# Tuning an antibody Fv against UPF0235 protein D7H79_02875

The target is the archaeal UPF0235 protein D7H79_02875.

Target sequence: MTSNTMRPREVQMEPEWVRESEGDTFVEVDIQPGSKRSEILGFEPWRKRLKIAVRSPPVDGAANVEVIELMAEEIGIKKADVSIVTGQSRRWKTVKLRGDYVNTIRNFAED

Starting Fv, numbered sequentially along each chain: VH: QVQLVQSGAEVKKPGASVKVSCKAFGYTFTWYNIHWVRQAPGQGLEWVGWIYRKSGSTNYAQKFQGRVTMTRDTSISTAYMELSRLRSDDTAVYYCARDTFYPNYFVIWGQGTMVTVSS VL: DIQMTQSPSSVSASVGDRVTIACRASESIIEDLNWYQQRPGKAPQLLIYAADILQSGVPSRFSGSGSGTDFTLTINSLQPEDFATYYCQQTLRGPATFGGGTKLEIK

The two are predicted to dock like this:
């Protein structure tokens, strides 16, 4: 795409494990597989992500379903409002929540 | 261009302390963590510790507990590593390295600071 | 602490050869393994992160594989600039321990 209008300087954003963009929430998660149950384990500075325990292997579609169901339940929103936008077959994933839930997600890190 | 520039080589006697600086350029200093890694002559890489970007809290490898202090001055985008009660086996090149958001990998390294401990 | 064992400690090879370097973790590190190249007198440079993801600007002759405890770095068709020391590193948790290194020398 080309334009003859002056574009504003790109505004770089601080990398964060939880952020709001255009009214939606994006959460960087790290999957701990092989657990007895699904649960949110909290944030660790070394991992820089919200740790989530799942029963299934992280490369499995079942693990993605577990993450979506867990996040929806813990936040109190519909499953349809939770999606995985990157990392479908990886241990580290980006989860999108329809709506602004940044503060709710940050509370998971505080215990 | 993103880079880390370290202070110059140091020659110290046993029992002294050394403080190595690491100045960041080309990025917002508090957005990423700084790690310190050392390498004795002819030897491998050894992780010393890190300083967390948010709080400035530190974590050190057990071997260095009680002898190393990592600090920073965010107003001048500079990290420091101080190693006390130096002994000859502390002779090494000391590197600072910046990580990324995730996975934790050291994408930017300083040029290294040679610290020689000799009587 | 998670110990990283690298093998071999050195290897002699010729330009054009394929070389494989092994790295073993004392416990599962899932896929949190990085590979670095260090040329004499220089700082290490990142080659591969997350076991198999090639860092931007690294030639495609480099590849990584493995998960759990056993990992490999493969260099296809060695070039003169590839003669260096290679280190694996786990970053599952601190301390971020390195393997002992593999020195790749020209035969």
């Amino acid at each position: 795409m080309t334009s003859n209008t002056m574009r504003p300087r790109e505004v770089q954003m601080e990398p964060e494990w939880v952020r709001e963009s255009e009214g939606d929430t994006f959460v960087e998660v790290d999957i701990q597989p092989g657990s007895k149950r699904s649960e949110i384990l909290g944030f660790e500075p070394w991992r820089k992500r919200l740790k989530i325990a799942v029963r299934s292997p992280p490369v499995d579609g079942a693990a993605n379903v577990e993450v979506i169901e867990l996040m929806a339940e813990e936040i109190g929103i519909k499953k349809a409002d939770v999606s995985i936008v990157t990392g479908q077959s990886r241990r580290w994933k980006t989860v999108k929540l329809r709506g602004d839930y940044v503060n709710t997600i940050r509370n998971f890190a505080e215990d | 261009q993103v880079q880390l520039v370290q202070s110059g080589a140091e020659v110290k006697k046993p029992g002294a302390s050394v403080k190595v600086s690491c100045k960041a350029f080309g990025y917002t200093f508090t957005w990423y963590n700084i790690h310190w890694v050392r390498q004795a002559p002819g030897q491998g890489l050894e992780w010393v510790g890190w300083i967390y970007r948010k709080s400035g809290s530190t974590n050190y490898a057990q071997k260095f507990q009680g002898r190393v202090t990592m600090t920073r001055d965010t107003s001048i985008s500079t990290a420091y590593m101080e190693l006390s009660r130096l002994r000859s086996d502390d002779t090494a090149v000391y590197y600072c390295a910046r990580d990324t958001f995730y996975p934790n990998y050291f994408v930017i390294w300083g040029q290294g600071t040679m610290v020689t401990v000799s009587s | 602490d998670i110990q990283m064992t690298q093998s071999p400690s050195s290897v002699s090879a010729s330009v054009g050869d394929r070389v494989t370097i092994a790295c073993r973790a004392s416990e599962s590190i899932i896929e949190d393994l990085n590979w670095y190249q260090q040329r004499p007198g220089k700082a290490p440079q990142l080659l591969i992160y997350a076991a198999d993801i090639l860092q931007s600007g690294v030639p495609s002759r480099f590849s990584g594989s493995g998960s759990g405890t056993d990992f490999t770095l493969t260099i296809n068709s060695l070039q003169p600039e590839d003669f260096a020391t290679y280190y694996c590193q786990q970053t599952l948790r601190g301390p971020a321990t390195f393997g002992g290194g593999t020195k790749l020398e020209i035969k």

All structures here, and all verdicts on whether a mutation strengthens, weakens or preserves binding, are computed rather than measured.

## Round 1: heavy W31->I

Heavy W31, in CDR-H1, lies against target Q12, M13, E14 and P15. On changing it to isoleucine, predicted binding deteriorates versus the parent sequence, the best design so far, so W31 stays. The variant cannot be placed reliably, but a small branched side chain probably covers less of this stretch than the broad indole ring.

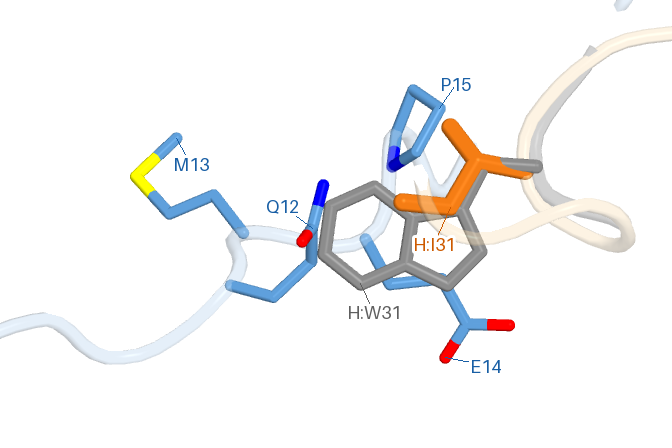
Heavy W31->I, with the old side chain in gray, the new one in orange and target Q12, M13, E14 and P15 in blue. Dashes in these pictures mark polar contacts in a single prediction; the text counts only contacts that most of the models share.

## Round 2: heavy W31->Q

Polar, flexible glutamine now replaces the same tryptophan over target Q12 to P15. Heavy W31->Q likely disfavors complex formation and is dropped. Its modelled position is also too uncertain to read contacts from. Since neither an aliphatic nor an amide side chain substitutes well, the large flat ring may be what matters.

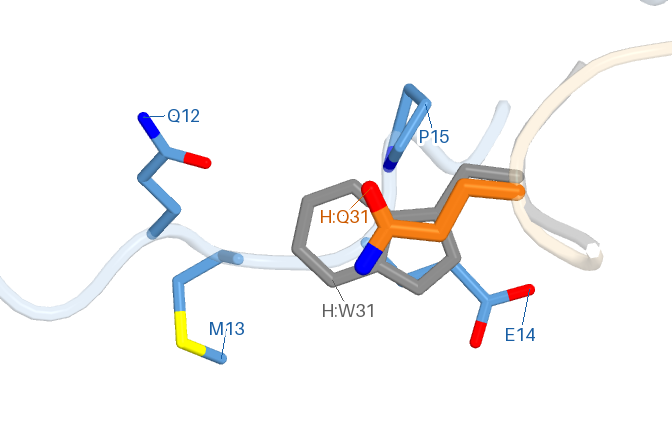
Heavy W31->Q, laid onto the parent's pose beside target Q12 to P15.

## Round 3: light G94->P

Light G94, in CDR-L3, only grazes target W46. The binder with light G94->P is predicted to outbind the parent sequence, and the mutation is carried forward.

The proline ring rests against target W46, although heavy K54 loses its salt bridge to target E16. Proline plausibly helps by offering nonpolar surface where glycine has no side chain, and perhaps by stiffening the loop.

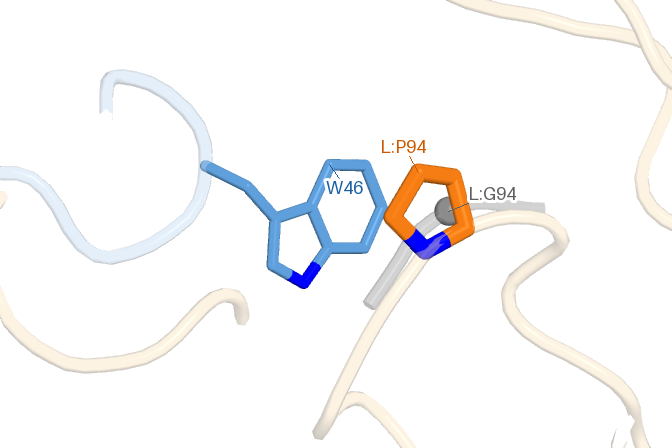
Light G94->P beside target W46.

## Round 4: heavy F101->L

Heavy F101, in CDR-H3, contacts target P15, E16, W17 and E28. With leucine there, the modelled complex seems just as tightly bound, and F101 stays. Leucine touches target P15 and K48, while heavy K54 regains its salt bridge to target E16. Either these changes offset each other or the ring's wider reach adds little.

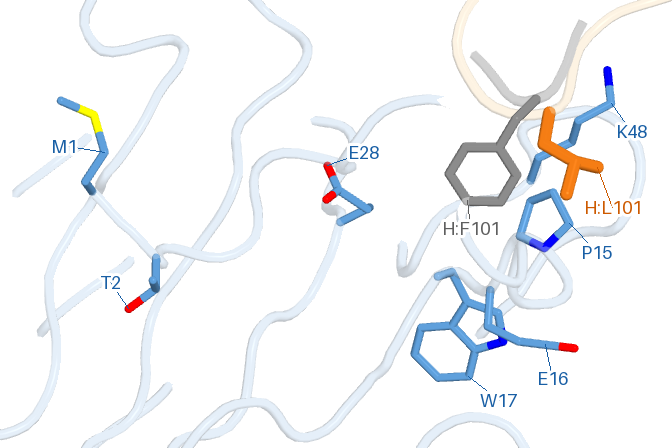
Heavy F101->L among target P15, E16, W17, E28 and K48.

## Round 5: light I30->Y

Light I30, in CDR-L1, sits against target P33 and R91. Variant light I30->Y behaves as an improved binder in the predictions and becomes the parent sequence.

Tyrosine keeps those partners and also reaches target P58. Nearby, light L92 settles against target R91, while light D32 loses its salt bridge to that arginine. Aromatic rings pair well with prolines, so wider coverage of this patch is the likely benefit.

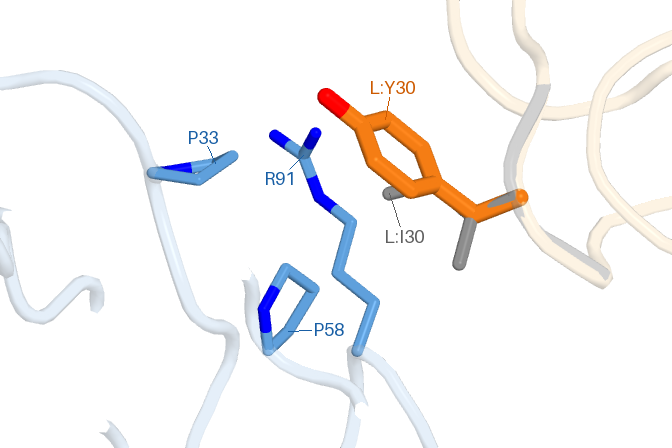
Light I30->Y near target P33, P58 and R91, with the old binder laid onto the new pose.

## Round 6: light R93->K

Light R93, in CDR-L3, makes only glancing contact with target W46. On changing it to lysine, predicted binding holds steady versus the parent sequence, which keeps R93. Lysine is equally peripheral and has the same charge, so the target probably meets much the same surface.

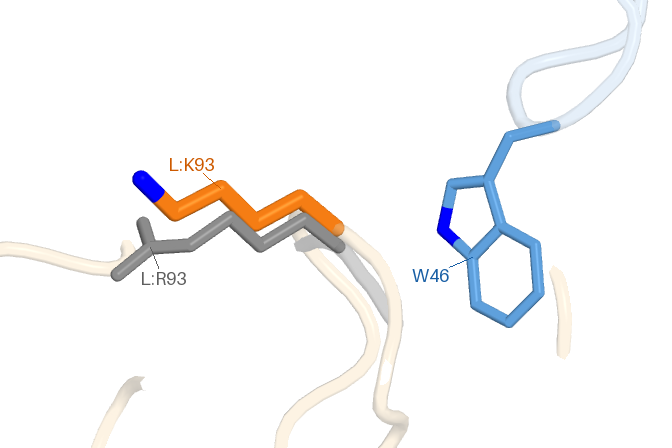
Light R93->K beside target W46.

## Round 7: heavy F101->Y

This mutation adds a hydroxyl to the ring that meets target P15, E16, W17 and E28. It likely leaves complex formation unaffected and is not adopted.

Tyrosine still covers target P15 to W17 and hydrogen bonds to the backbone of E16 and W17, but no longer touches E28. New hydrogen bonds often just replace bonds to water, which may be why these bring no clear gain.

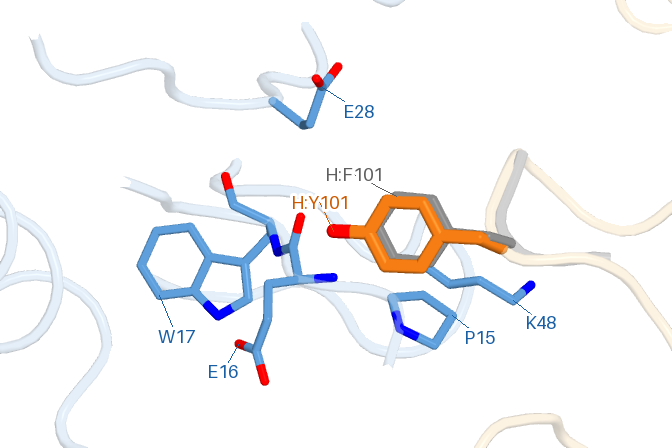
Heavy F101->Y among target P15, E16, W17, E28 and K48.

## Round 8: light L92->I

Light L92, in CDR-L3, leans on target R91 and hydrogen bonds through its backbone to target W46. The binder with light L92->I is predicted to match the parent sequence, so L92 stays. Isoleucine preserves the R91 contact without the hydrogen bond, suggesting that similar nonpolar bulk is enough here.

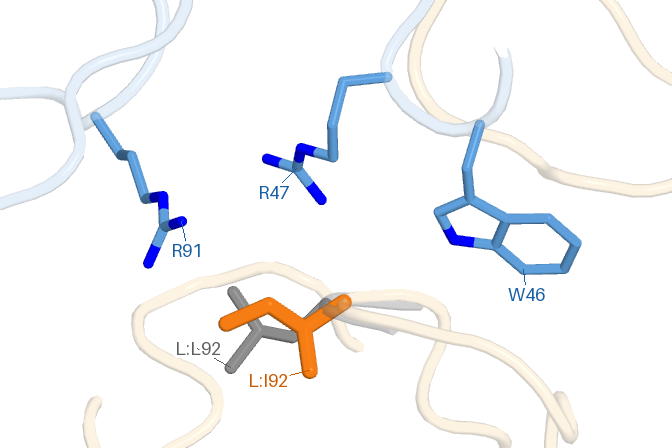
Light L92->I near target W46, R47 and R91.

## Round 9: light L92->P

Proline now replaces the same leucine, with its contacts to target W46 and R91. With light L92->P, the modelled complex seems more loosely bound, and the mutation is dropped.

Proline merely brushes target W46, R47 and R91. Neighboring light T91 loses its backbone hydrogen bond to target R47, although light D32 regains its salt bridge to target R91. Proline probably both reduces packing and distorts a backbone segment that helps hold the target.

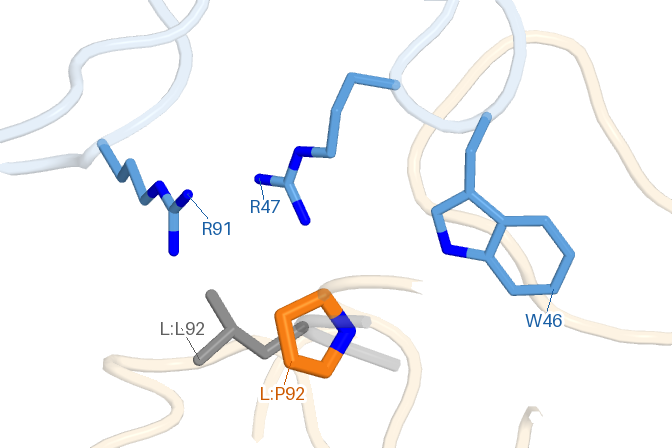
Light L92->P near target W46, R47 and R91.

## Round 10: heavy W31->R

Arginine puts a positive charge in place of the indole lying along target Q12 to P15. Variant heavy W31->R behaves as a severely compromised binder in the predictions, so W31 stays.

Arginine touches target M13, hydrogen bonds to the E14 backbone and forms a salt bridge with E16. However, the pose shifts: heavy Y32 and R53 lose their hold on target P15, and heavy K54 loses its salt bridge to target E14. Together with the isoleucine and glutamine results, this suggests that tryptophan seats this stretch in a way new polar contacts do not replace.

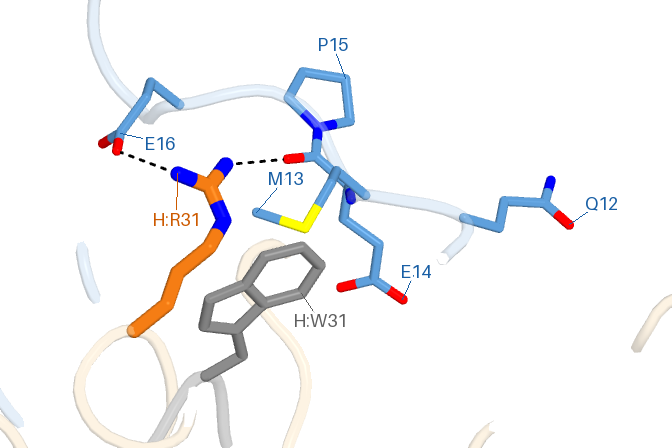
Heavy W31->R beside target Q12 to E16.

## Round 11: light Y30->P

Light Y30 spans target P33, P58 and R91. On changing it to proline, predicted binding deteriorates versus the parent sequence, which keeps Y30. Proline scarcely reaches target R91, and light L92 also loses its contact there. As the comparison with isoleucine suggested, this position seems to reward a side chain large enough to cover the whole patch.

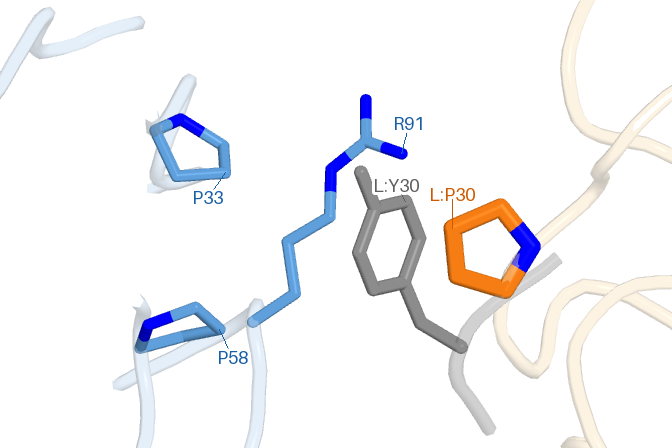
Light Y30->P near target P33, P58 and R91.

## Round 12: heavy D99->E

Heavy D99, in CDR-H3, forms a salt bridge with target K48. Lengthening it to glutamate likely leaves complex formation unaffected, and D99 stays. The salt bridge survives, and heavy Y102 picks up a contact with target E28. The flexible lysine can presumably accommodate either acid.

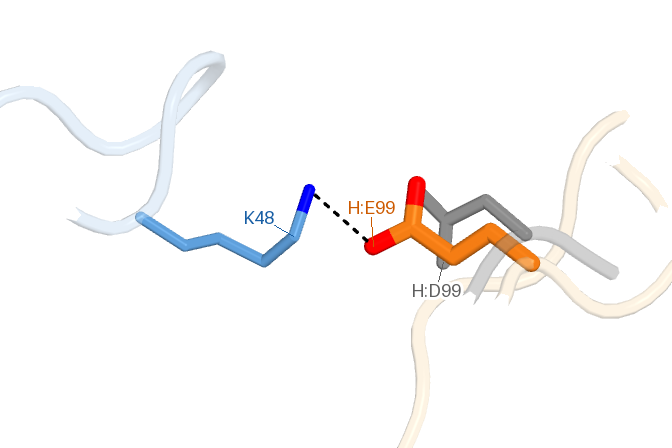
Heavy D99->E beside target K48.

## Round 13: heavy N33->D

Heavy N33, in CDR-H1, is only just in contact with target K48. The binder with heavy N33->D is predicted to outbind the parent sequence and takes its place.

Aspartate forms a salt bridge with target K48, joining heavy D99. Light L92 also gains a backbone hydrogen bond to target R47, while heavy N104 loses its packing against target W46. The likely advantage is a complementary charge added with almost no change in shape.

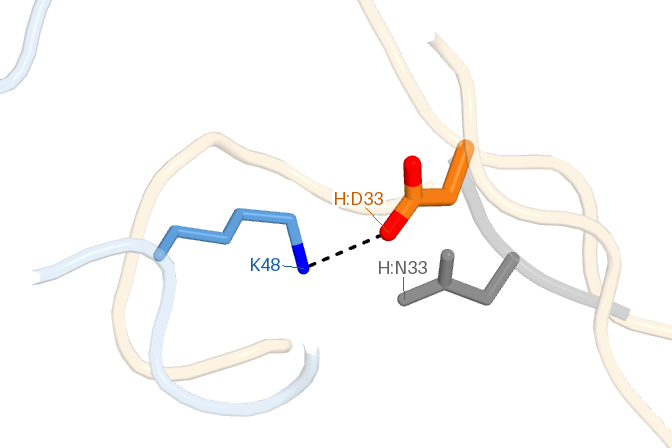
Heavy N33->D beside target K48.

## Round 14: light I53->E

Light I53, in CDR-L2, lightly brushes target R90. With glutamate there, the modelled complex seems just as tightly bound, so I53 stays. Glutamate lies against R90 and forms a salt bridge with it. The cost of stripping water from the charges may cancel the attraction, but the contacts alone do not explain the tie.

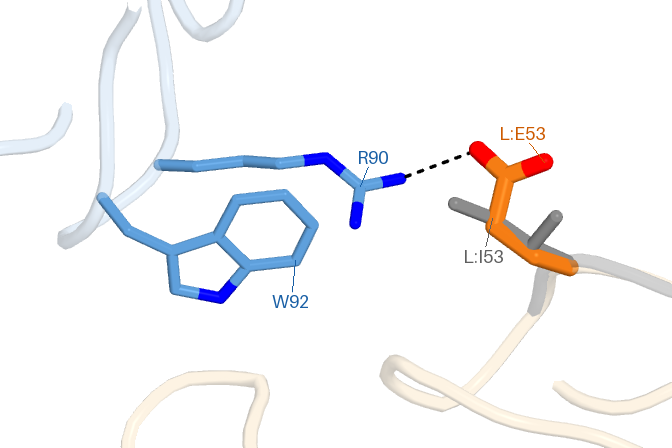
Light I53->E near target R90 and W92.

## Round 15: heavy D33->Y

Tyrosine replaces the aspartate now paired with target K48. Variant heavy D33->Y behaves as a compromised binder in the predictions and is dropped.

The ring rests on target K48 and the side chain hydrogen bonds to the backbone of target P45, but the salt bridge is gone. So are hydrogen bonds from heavy R53, light D32 and light L92 to target P15, W92 and R47, respectively. Lost charge and added bulk probably both contribute.

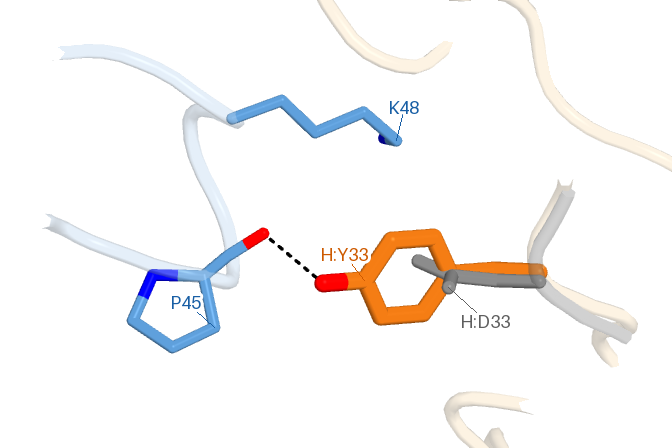
Heavy D33->Y near target P45 and K48.

## Round 16: light S56->F

Light S56, in CDR-L2, has no consistent contact with the target. On changing it to phenylalanine, predicted binding holds steady versus the parent sequence, which keeps S56. The ring meets target T5, M6 and R7, near the N-terminus. That segment may be mobile, in which case pinning it down would yield little.

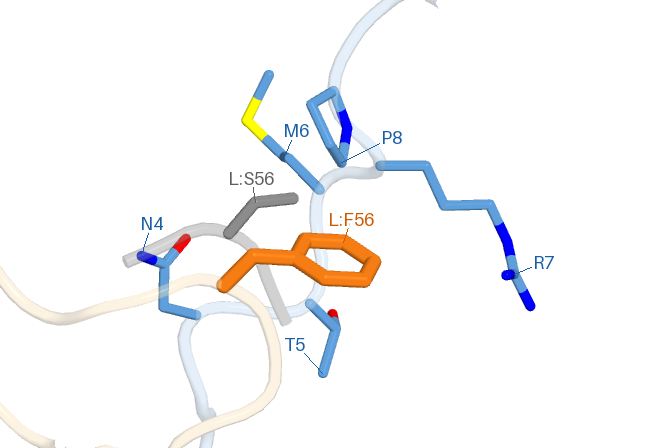
Light S56->F beside target N4 to P8.

## Round 17: heavy F101->S

In the current parent sequence, heavy F101 contacts target P15, E16, W17 and K48. Shrinking it to serine likely leaves complex formation unaffected, and F101 stays. Only the P15 contact remains, which suggests that the ring contributes less than its many neighbors would imply.

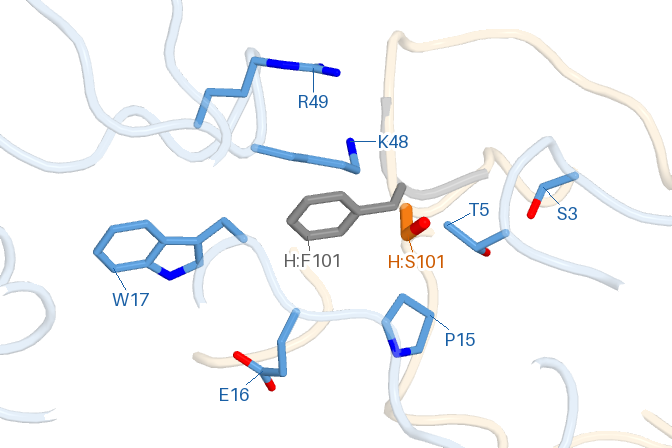
Heavy F101->S among target P15, E16, W17, K48 and R49.

## Round 18: heavy F101->Y

Tyrosine again replaces the phenylalanine facing target P15, E16, W17 and K48, this time with heavy D33 present. The binder with heavy F101->Y is predicted to match the parent sequence and is not adopted. Tyrosine touches the same residues, without the hydrogen bonds of round 7. As with leucine and serine, the result points to a tolerant position.

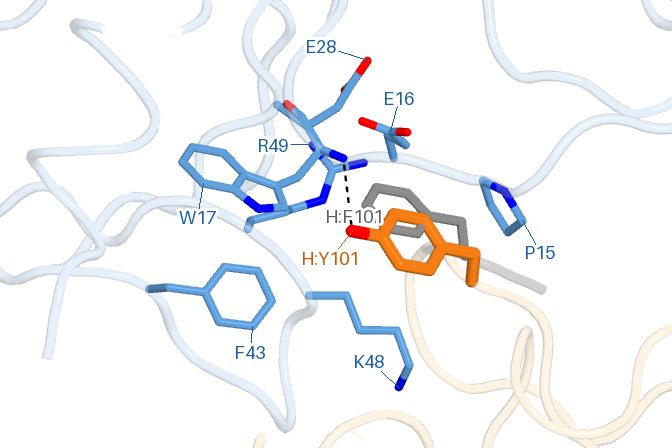
Heavy F101->Y among target P15, E16, W17, E28, F43, K48 and R49.

## The resulting design

The best design carries light G94->P/light I30->Y/heavy N33->D. It is predicted to bind far better than the start, and its interface is modelled with moderate confidence.

Final sequence: VH: QVQLVQSGAEVKKPGASVKVSCKAFGYTFTWYDIHWVRQAPGQGLEWVGWIYRKSGSTNYAQKFQGRVTMTRDTSISTAYMELSRLRSDDTAVYYCARDTFYPNYFVIWGQGTMVTVSS VL: DIQMTQSPSSVSASVGDRVTIACRASESIYEDLNWYQQRPGKAPQLLIYAADILQSGVPSRFSGSGSGTDFTLTINSLQPEDFATYYCQQTLRPPATFGGGTKLEIK

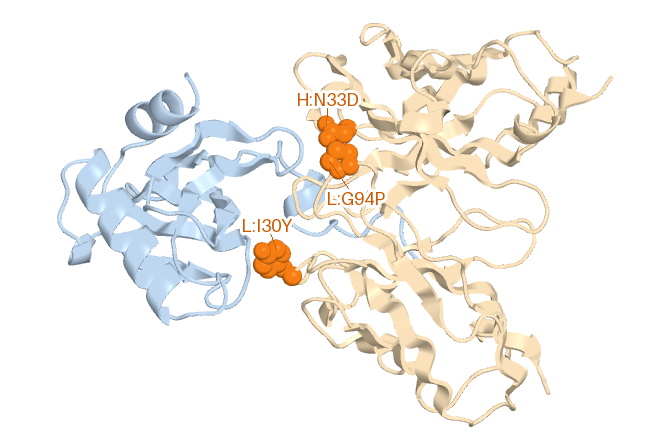
The whole final complex, with the target in pale blue, the binder in pale orange and the side chains that differ from the start as orange spheres.

## What this target wants from a binder

At the target's P45 to K48 segment, the predictions favor nonpolar surfaces around W46 and acids around K48. Heavy H35, W47 and W50 and light P94 and A96 surround the tryptophan. Heavy D33 and an acid at heavy 99, either aspartate or glutamate, pair with the lysine. Light D32 pairs with target R47, while the backbone of light T91 and L92 hydrogen bonds to the same loop.

Elsewhere, the predictions favor large aromatics: tryptophan at heavy 31 over target Q12 to P15, and tyrosine at light 30 across target P33, P58 and R91. Heavy R53 and K54 add modelled salt bridges to target E14, though no round tests them directly.

The predictions disfavor isoleucine, glutamine and especially arginine at heavy 31, tyrosine in place of the acid at heavy 33, and proline at light 30 or 92, the latter being better served by leucine or isoleucine. They are indifferent to the mutations tried at heavy 101 and light 53, 56 and 93, even those that add contacts. A new contact is therefore best weighed against what it displaces and what it costs to form.